# Minibinder substitutions against a Methylibium GAF domain-containing protein

The target is a GAF domain-containing protein from Methylibium, possibly a single domain of it.

Target sequence: MPSELLSAPGRRALARIRHCVHLHEQELLGLDDFFSQALPVLAEGLGCDRVSVWTYSQRGPQQALHCERLHHAGHDATPLPPLVEQQHPDYFRELDRWGILSANDAQSHPALRSMREAYLLPHDIHSLLDVPFAVNGRRTGLLCGEQTGAPVEWSATQISLMRQAGVIGSLLMHRLQGRARRPDALRFAG

Starting binder sequence: MADKTISELIDLILSTDSQEEFFDLFYALLVRAEENARNGRDPDDPFDDEDFDEILDIYERNFAR

Predicted structure:
């Protein structure tokens, strides 16, 4: 059934993100610039204040997430400090177990307890939606949406938009890893 | 560029067992869909939310685990 999975703002946001893929294909937009243009669009489509993109790394047996870019509507934003599994074990366990963290009330959510006092409260973050994405079965990135001021209830259409944006993120990370260097490599598939 | 339609690209994506082929085809699909939308070409060759959702299901089932 067409269109039932996304709202009209979500459909517009995804269309604008697809345009950024087109510019990237024409070598008019690098990957870092892709995320810097796509995050404000995603925030508009979600209707939330903050959206960030993170990359996974492995430090021995421990996972870590590194913030590549933060968009905070109406603010100058700098990337956030890294998250290390040793310091946030319940957070990583929630993502590992469910493949998503959808917190309508972030400040009371058990998986976010370790960052409540140092992060959620000072930044007035009331809701959080985190969607990891993977390449070749390995988690390589994560999209994070956050609402300040008052809590929201994340809808199925908002979650669908984040998951679809995440698959595009997987595509672009795959290309960054050197598997597809130019658009003409695709012509030989036919 | 290959002369495949949106519909043909989707069919290939849905049948591939190779993650590398999946991403190559998916990239081609997204580029073609944007070109069609911006240029008003091929109104009979649409790419809609249902198509994207099928691709997402295949990705999650076969390649994201």
């Amino acid at each position: 059934m067409p269109s039932e999975l996304l709202s009209a703002p979500g459909r517009r946001a995804l269309a604008r993100i697809r345009h950024c893929v087109h510019l990237h294909e024409q070598e008019l937009l690098g990957l870092d610039d892709f995320f810097s243009q796509a995050l404000p669009v995603l925030a508009e489509g979600l209707g939330c204040d903050r959206v960030s993109v993170w990359t996974y790394s492995q430090r021995g047996p421990q996972q870590a997430l590194h913030c590549e870019r933060l968009h905070h509507a109406g603010h100058d934003a700098t990337p956030l400090p890294p998250l290390v599994e040793q310091q946030h074990p319940d957070y990583f366990r929630e993502l590992d177990r469910w493949g998503i963290l959808s917190a309508n009330d972030a400040q009371s959510h058990p998986a976010l307890r370790s960052m409540r006092e140092a992060y959620l409260l000072p930044h007035d973050i009331h809701s959080l939606l985190d969607v990891p994405f993977a390449v070749n079965g390995r988690r390589t990135g994560l999209l994070c949406g956050e609402q300040t001021g008052a809590p929201v209830e994340w809808s199925a259409t908002q979650i669908s938009l984040m998951r679809q944006a995440g698959v595009i993120g997987s595509l672009l990370m795959h290309r960054l890893q050197g598997r597809a260097r130019r658009p003409d490599a695709l012509r030989f598939a036919g | 560029m290959a002369d495949k339609t949106i519909s043909e690209l989707i069919d290939l994506i849905l049948s591939t067992d190779s993650q590398e082929e999946f991403f190559d085809l998916f990239y081609a699909l997204l580029v073609r869909a944007e070109e069609n939308a911006r240029n008003g070409r091929d109104p009979d060759d649409p790419f809609d939310d249902e198509d994207f959702d099928e691709i997402l299901d295949i990705y999650e089932r076969n390649f994201a685990r």

All structures and outcomes here are computed predictions rather than measurements, and real binding may differ.

## Binder helices 2 and 3 and the tail

The first trial makes two binder substitutions, E35F in helix 2 and F63L in helix 3. The starting design has no reliable placement on the target, so neither old residue has contacts to describe. Predicted affinity decreases. The variant cannot be placed reliably either, leaving the drop unexplained, and the start remains the running best.

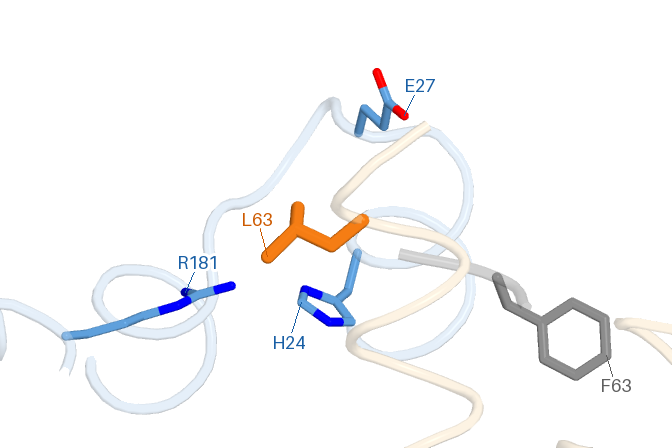
F63L near target H24, E27 and R181, with the old binder laid onto the new pose, the old side chain gray, the new one orange and target residues blue. Only one of the repeated predictions is pictured each time, with dashes for its possible hydrogen bonds; only those that persist from model to model count as bonds in the text.

Next come Y27E in helix 2 and D49E in helix 3, again with no dependable contacts beforehand. The pair lowers predicted affinity and is dropped. The pose is still uncertain, so contacts offer no explanation.

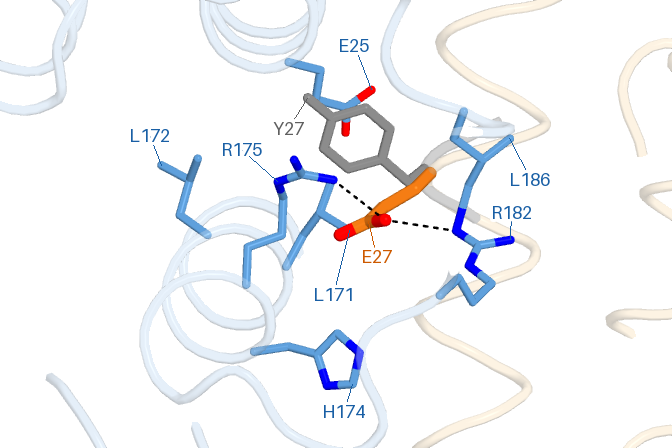
Y27E with target residues including E25, L171, H174 and R175.

Trial 3 combines D53E in helix 3 with A64F in the C-terminal tail, where the old residues likewise have no established partners. Predicted affinity increases, and this becomes the running best. A defined pose appears: binder E53 rests against target L5, hydrogen bonds to S160 and forms a salt bridge with R163, while binder F64 lies against target P132, F133 and R139. Glutamate's extra reach and the new ring's nonpolar surface could both help anchor the binder.

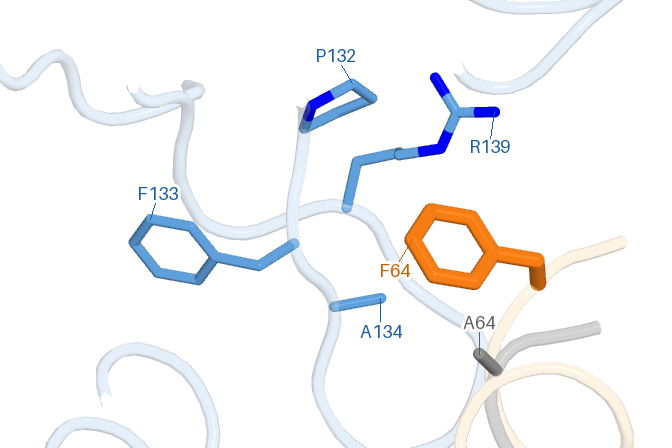
A64F with target P132, F133, A134 and R139.

## The target-facing side of helix 3

Trial 4 tests D49E with L56S. Binder D49 touches target L5 and L6 and pairs with R11, and binder L56 lies against target R163, Q164 and V167. Predicted affinity decreases sharply, so neither is kept. The binder no longer has a dependable pose. Serine may leave the target helix poorly covered, or the longer acid may fit badly beside R11.

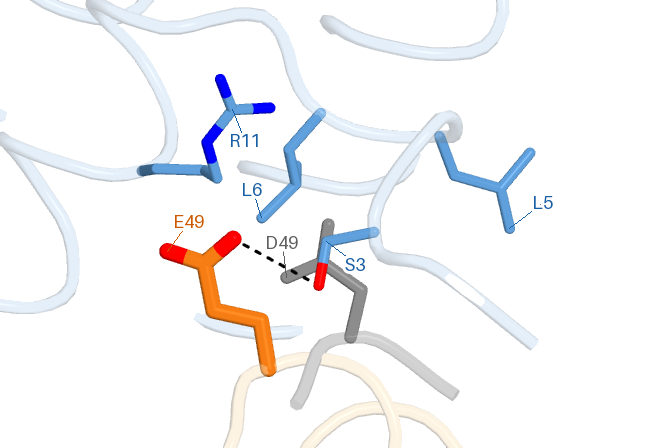
D49E with target S3, L5, L6 and R11.

F52Y and L56M follow. Binder F52 sits among target L14, Q164, V167 and I168, next to the patch that L56 covers. The result is a large decrease in predicted affinity, and the running best stands. The placement again becomes uncertain. Burying a tyrosine hydroxyl in a mostly nonpolar site could be costly, though a more flexible side chain at 56 may contribute too.

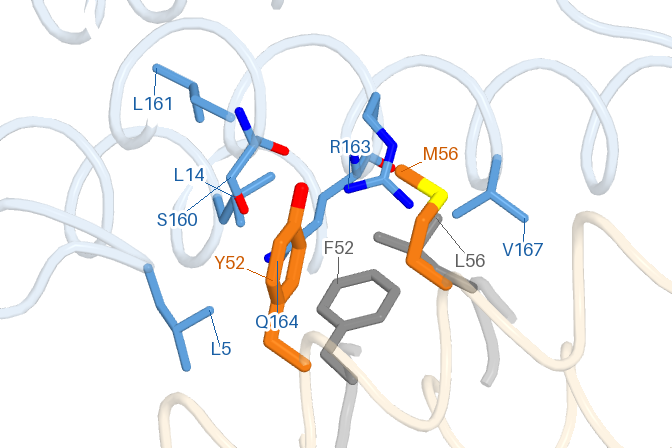
F52Y and L56M laid onto the earlier design's pose, near target L14, R163, Q164 and V167.

## The middle of helix 2

Trial 6 brings Y27L and E34D. Binder Y27 contacts target V21, E25, L171 and R175, while binder E34 lies against target H19 and H22 and hydrogen bonds to H19. Predicted affinity increases greatly, and both substitutions are carried forward.

L27 keeps the tyrosine's partners except V21, and D34 now hydrogen bonds to both histidines. Binder E35 also comes to touch target H22, and binder R38 reaches H19. Smaller side chains may let helix 2 settle closer, but the credit cannot be divided between them.

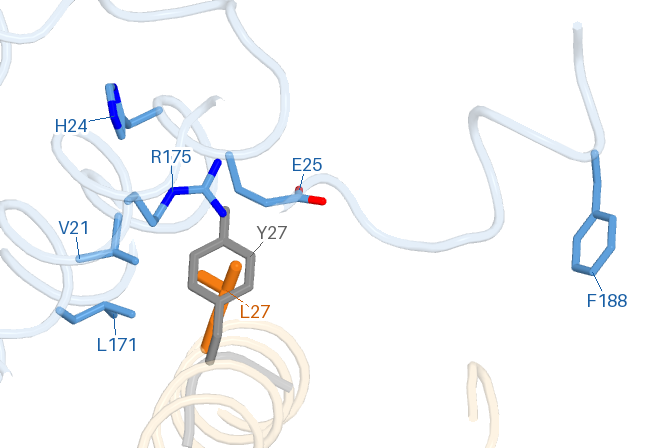
Y27L with target residues including V21, E25, L171 and R175.

## Helix 3 beside target R163

D57P replaces a binder aspartate that only grazes target R163. Predicted affinity is essentially unchanged, and the running best keeps D57. The proline makes no lasting contact, binder E53 loses its salt bridge to R163, and binder L56 comes away from target R163 and V167. Proline often distorts helices, which could account for those losses, but the contacts do not explain why they cost so little.

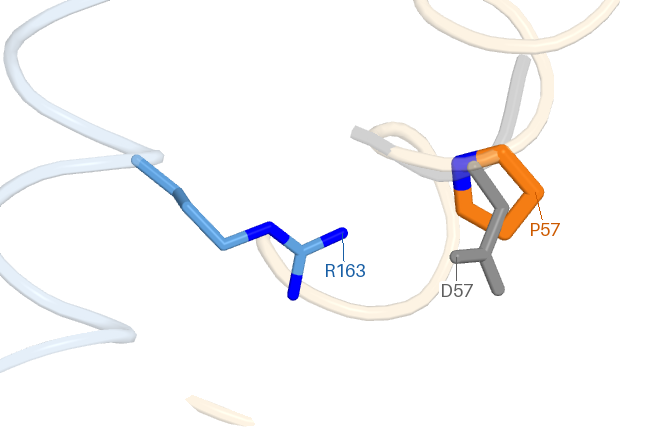
D57P with target R163.

Trial 8 is E53W, at a glutamate that touches target L5 and pairs with R163. There is no clear change in predicted affinity, so E53 stays. The tryptophan lies against target P2 and L5, while the salt bridge goes and binder L56 loses target V167. New nonpolar contact may roughly offset these losses. As in the proline trial, this salt bridge looks dispensable.

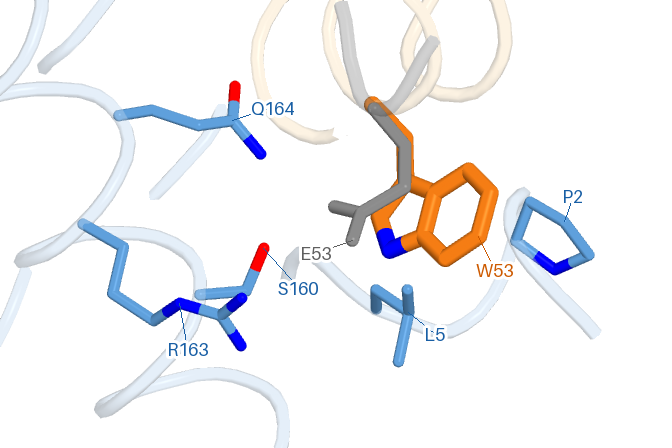
E53W with target P2, L5, S160, R163 and Q164.

## The N-terminal end of helix 2

E20D shortens a binder side chain that just brushes target H174. This raises predicted affinity and joins the running best. D20 hydrogen bonds to H174, and over in helix 3, binder F52 regains contact with target L14 and binder E53 gains a hydrogen bond to target Q164. Because the substitution comes alone, the gain belongs to it. The shorter acid probably holds its carboxylate in a better position for the histidine.

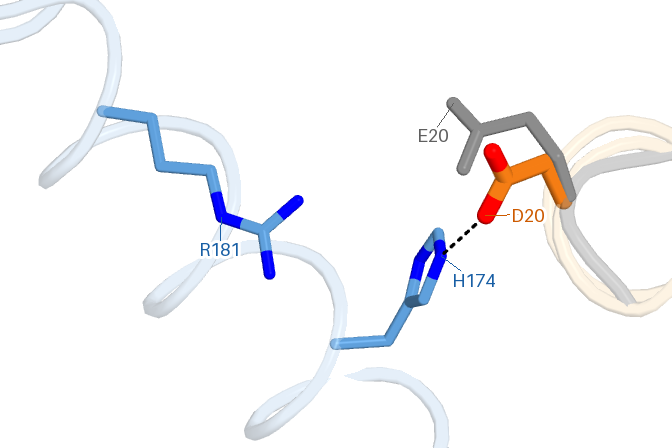
E20D with target H174 and R181.

Trial 10 pairs Q19S with F23Y. Binder Q19 touches target V135 and N136, hydrogen bonding to both the backbone and side chain of N136. Binder F23 rests on target S170, L171 and H174. Predicted affinity holds about level, and the pair is not adopted.

S19 retains only the bond to the N136 side chain. Y23 keeps the ring's contacts and adds hydrogen bonds to target S170 and the A134 backbone, but binder Y59 loses its own bond to S170. The new hydroxyl may largely be competing for a partner that is already satisfied.

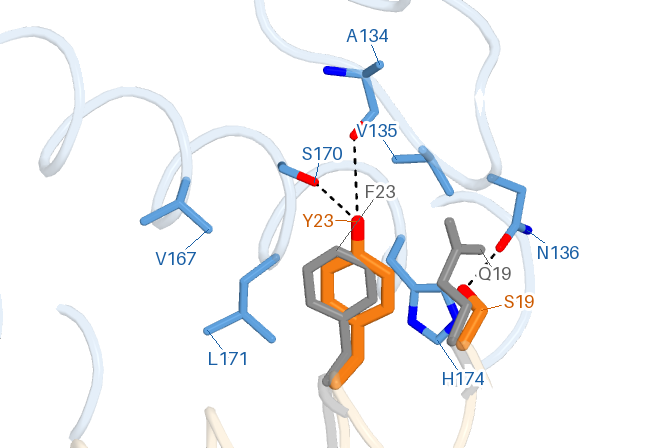
F23Y and Q19S with target residues including A134, N136, S170 and H174.

## The nonpolar core and the target's histidines

F23A and D34S come next, changing the ring that covers target S170, L171 and H174 and the acid that bonds to target H19 and H22. Predicted affinity decreases steeply, and both are discarded. No reliable pose remains. Alanine presumably leaves a gap that phenylalanine or tyrosine fills, and serine may be unable to bridge the histidines. Either could be enough.

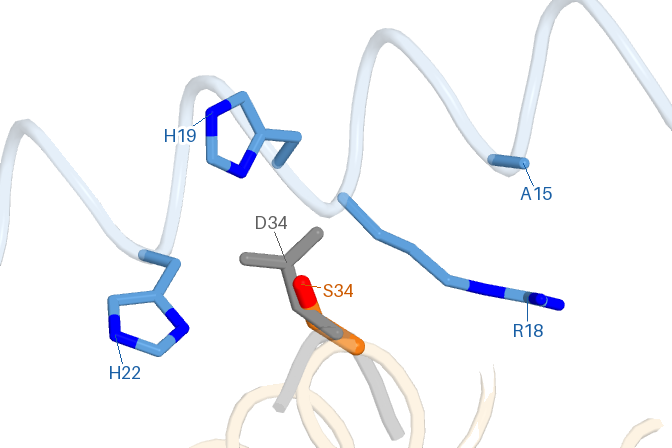
D34S with target A15, R18, H19 and H22.

Trial 12 makes E35D and F52M. Binder E35 touches target H22, and binder F52 occupies the site formed by target L14, Q164, V167 and I168. A large decrease in predicted affinity leaves the running best in place. Neither new residue holds a steady contact, the binder shifts, and its Q19 loses contacts with target V135 and N136. Together with the F52Y trial, this suggests the site suits a plain aromatic ring, although neither trial changes position 52 alone.

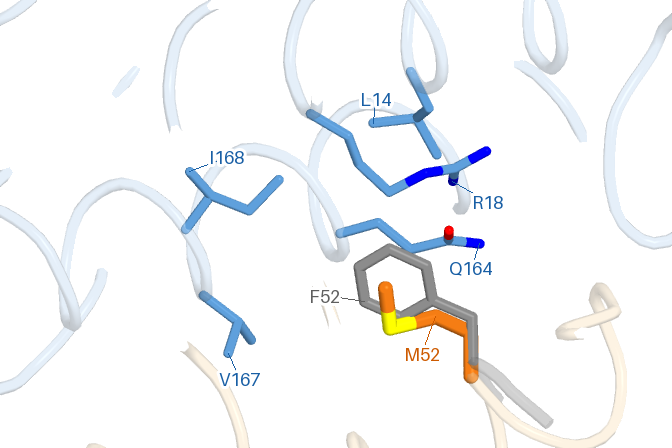
F52M with target L14, R18, Q164, V167 and I168.

In trial 13 the substitutions are L30D and Y59M. Binder L30 nestles against target R18, V21 and I168. Binder Y59 lies on target V167 and S170 and hydrogen bonds to S170 and the A134 backbone. Predicted affinity falls a long way, and neither is retained. The variant has no trustworthy placement. Aspartate probably puts a charge against nonpolar surface, despite the nearby arginine, and methionine has no hydroxyl to supply the tyrosine's bonds.

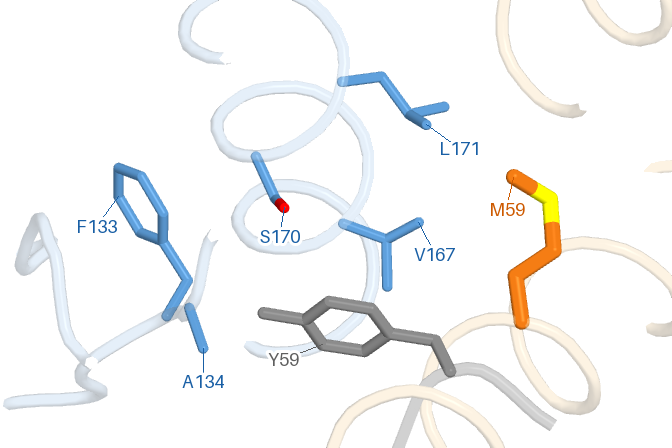
Y59M with target F133, A134, V167, S170 and L171.

F26L and L27F swap two neighbors in helix 2. Binder F26 covers target V167, I168 and L171, and binder L27 meets target E25, L171 and R175. Predicted affinity decreases, so the swap is dropped. L26 only skims V167. F27 adds target V21 to the leucine's partners, but binder L30 loses V21 and binder V31 loses E25. The likely reading is that 26 needs the ring's bulk, whereas a ring at 27, as with the original tyrosine, may hinder the seating of the helix.

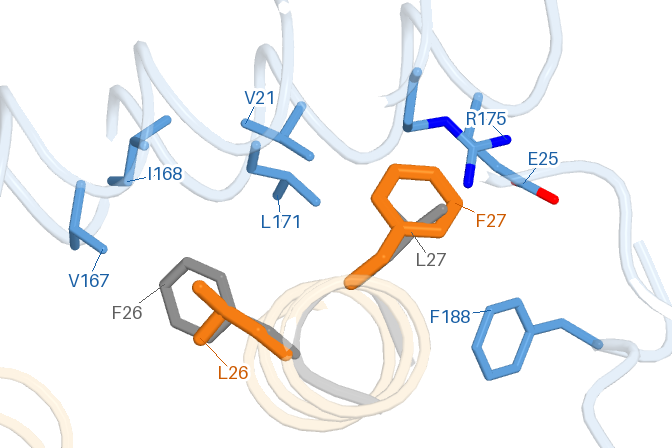
F26L and L27F with target residues including V21, E25, V167, I168 and L171.

## Both ends of helix 2

Trial 15 combines Q19S with A37E. Binder Q19 engages target V135 and N136 as before, and binder A37 has no consistent partner. Predicted affinity stays about the same, and the running best is kept. S19 again holds only the bond to the N136 side chain, while E37 forms a salt bridge with target R18. The gain and loss may cancel, or both may be minor, as exposed polar contacts often are.

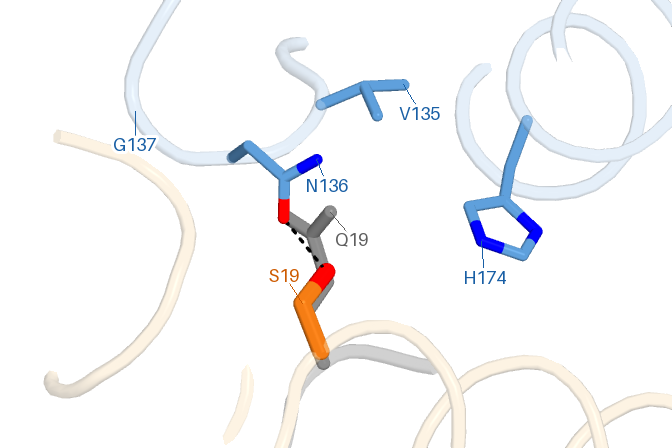
Q19S with target V135, N136, G137 and H174.

## The whole interface

The best design overall comes from trial 9 and carries E20D, Y27L, E34D, D53E and A64F. Its predicted affinity is far above that of the start, and its modelled interface is well defined.

Final binder sequence: MADKTISELIDLILSTDSQDEFFDLFLALLVRADENARNGRDPDDPFDDEDFEEILDIYERNFFR

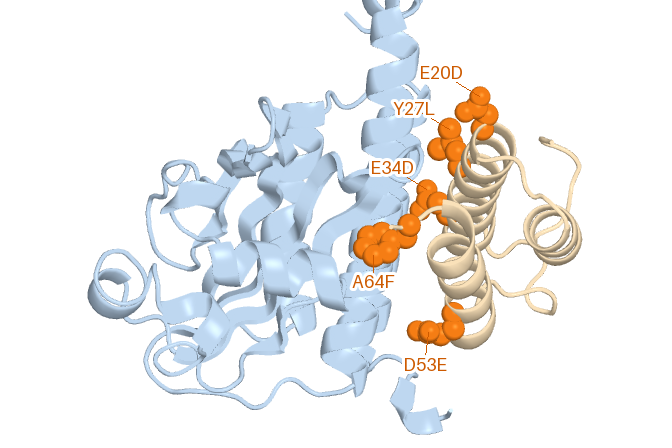
The final complex, with the target pale blue, the binder pale orange and side chains that differ from the start as orange spheres.

The predictions favor a nonpolar core over the target helix bearing V167, I168 and L171. The binder supplies it with aromatic rings at 23, 26 and 52 and leucines at 27 and 30, with L56 alongside on target R163. Binder Y59 links this core to the target strand at A134, and F64 extends the coverage to target G99, P132 and F133. Most of these preferences are inferred from paired substitutions.

Around the core, the predictions favor acids of the right length: aspartate at binder 20 for target H174, at 34 for H19 and H22, and probably at 49 for R11. Only the first is tested alone. Binder 53 accepts glutamate or tryptophan, and positions 19, 37 and 57 also appear tolerant.

The changes to avoid, judging by predicted affinity, are shrinking the rings at 23 and 26, replacing F52 or Y59, putting polar side chains at 30 or 56, and probably returning a ring to 27. An added hydrogen bond or salt bridge is not expected to help much when other contacts are given up along with it.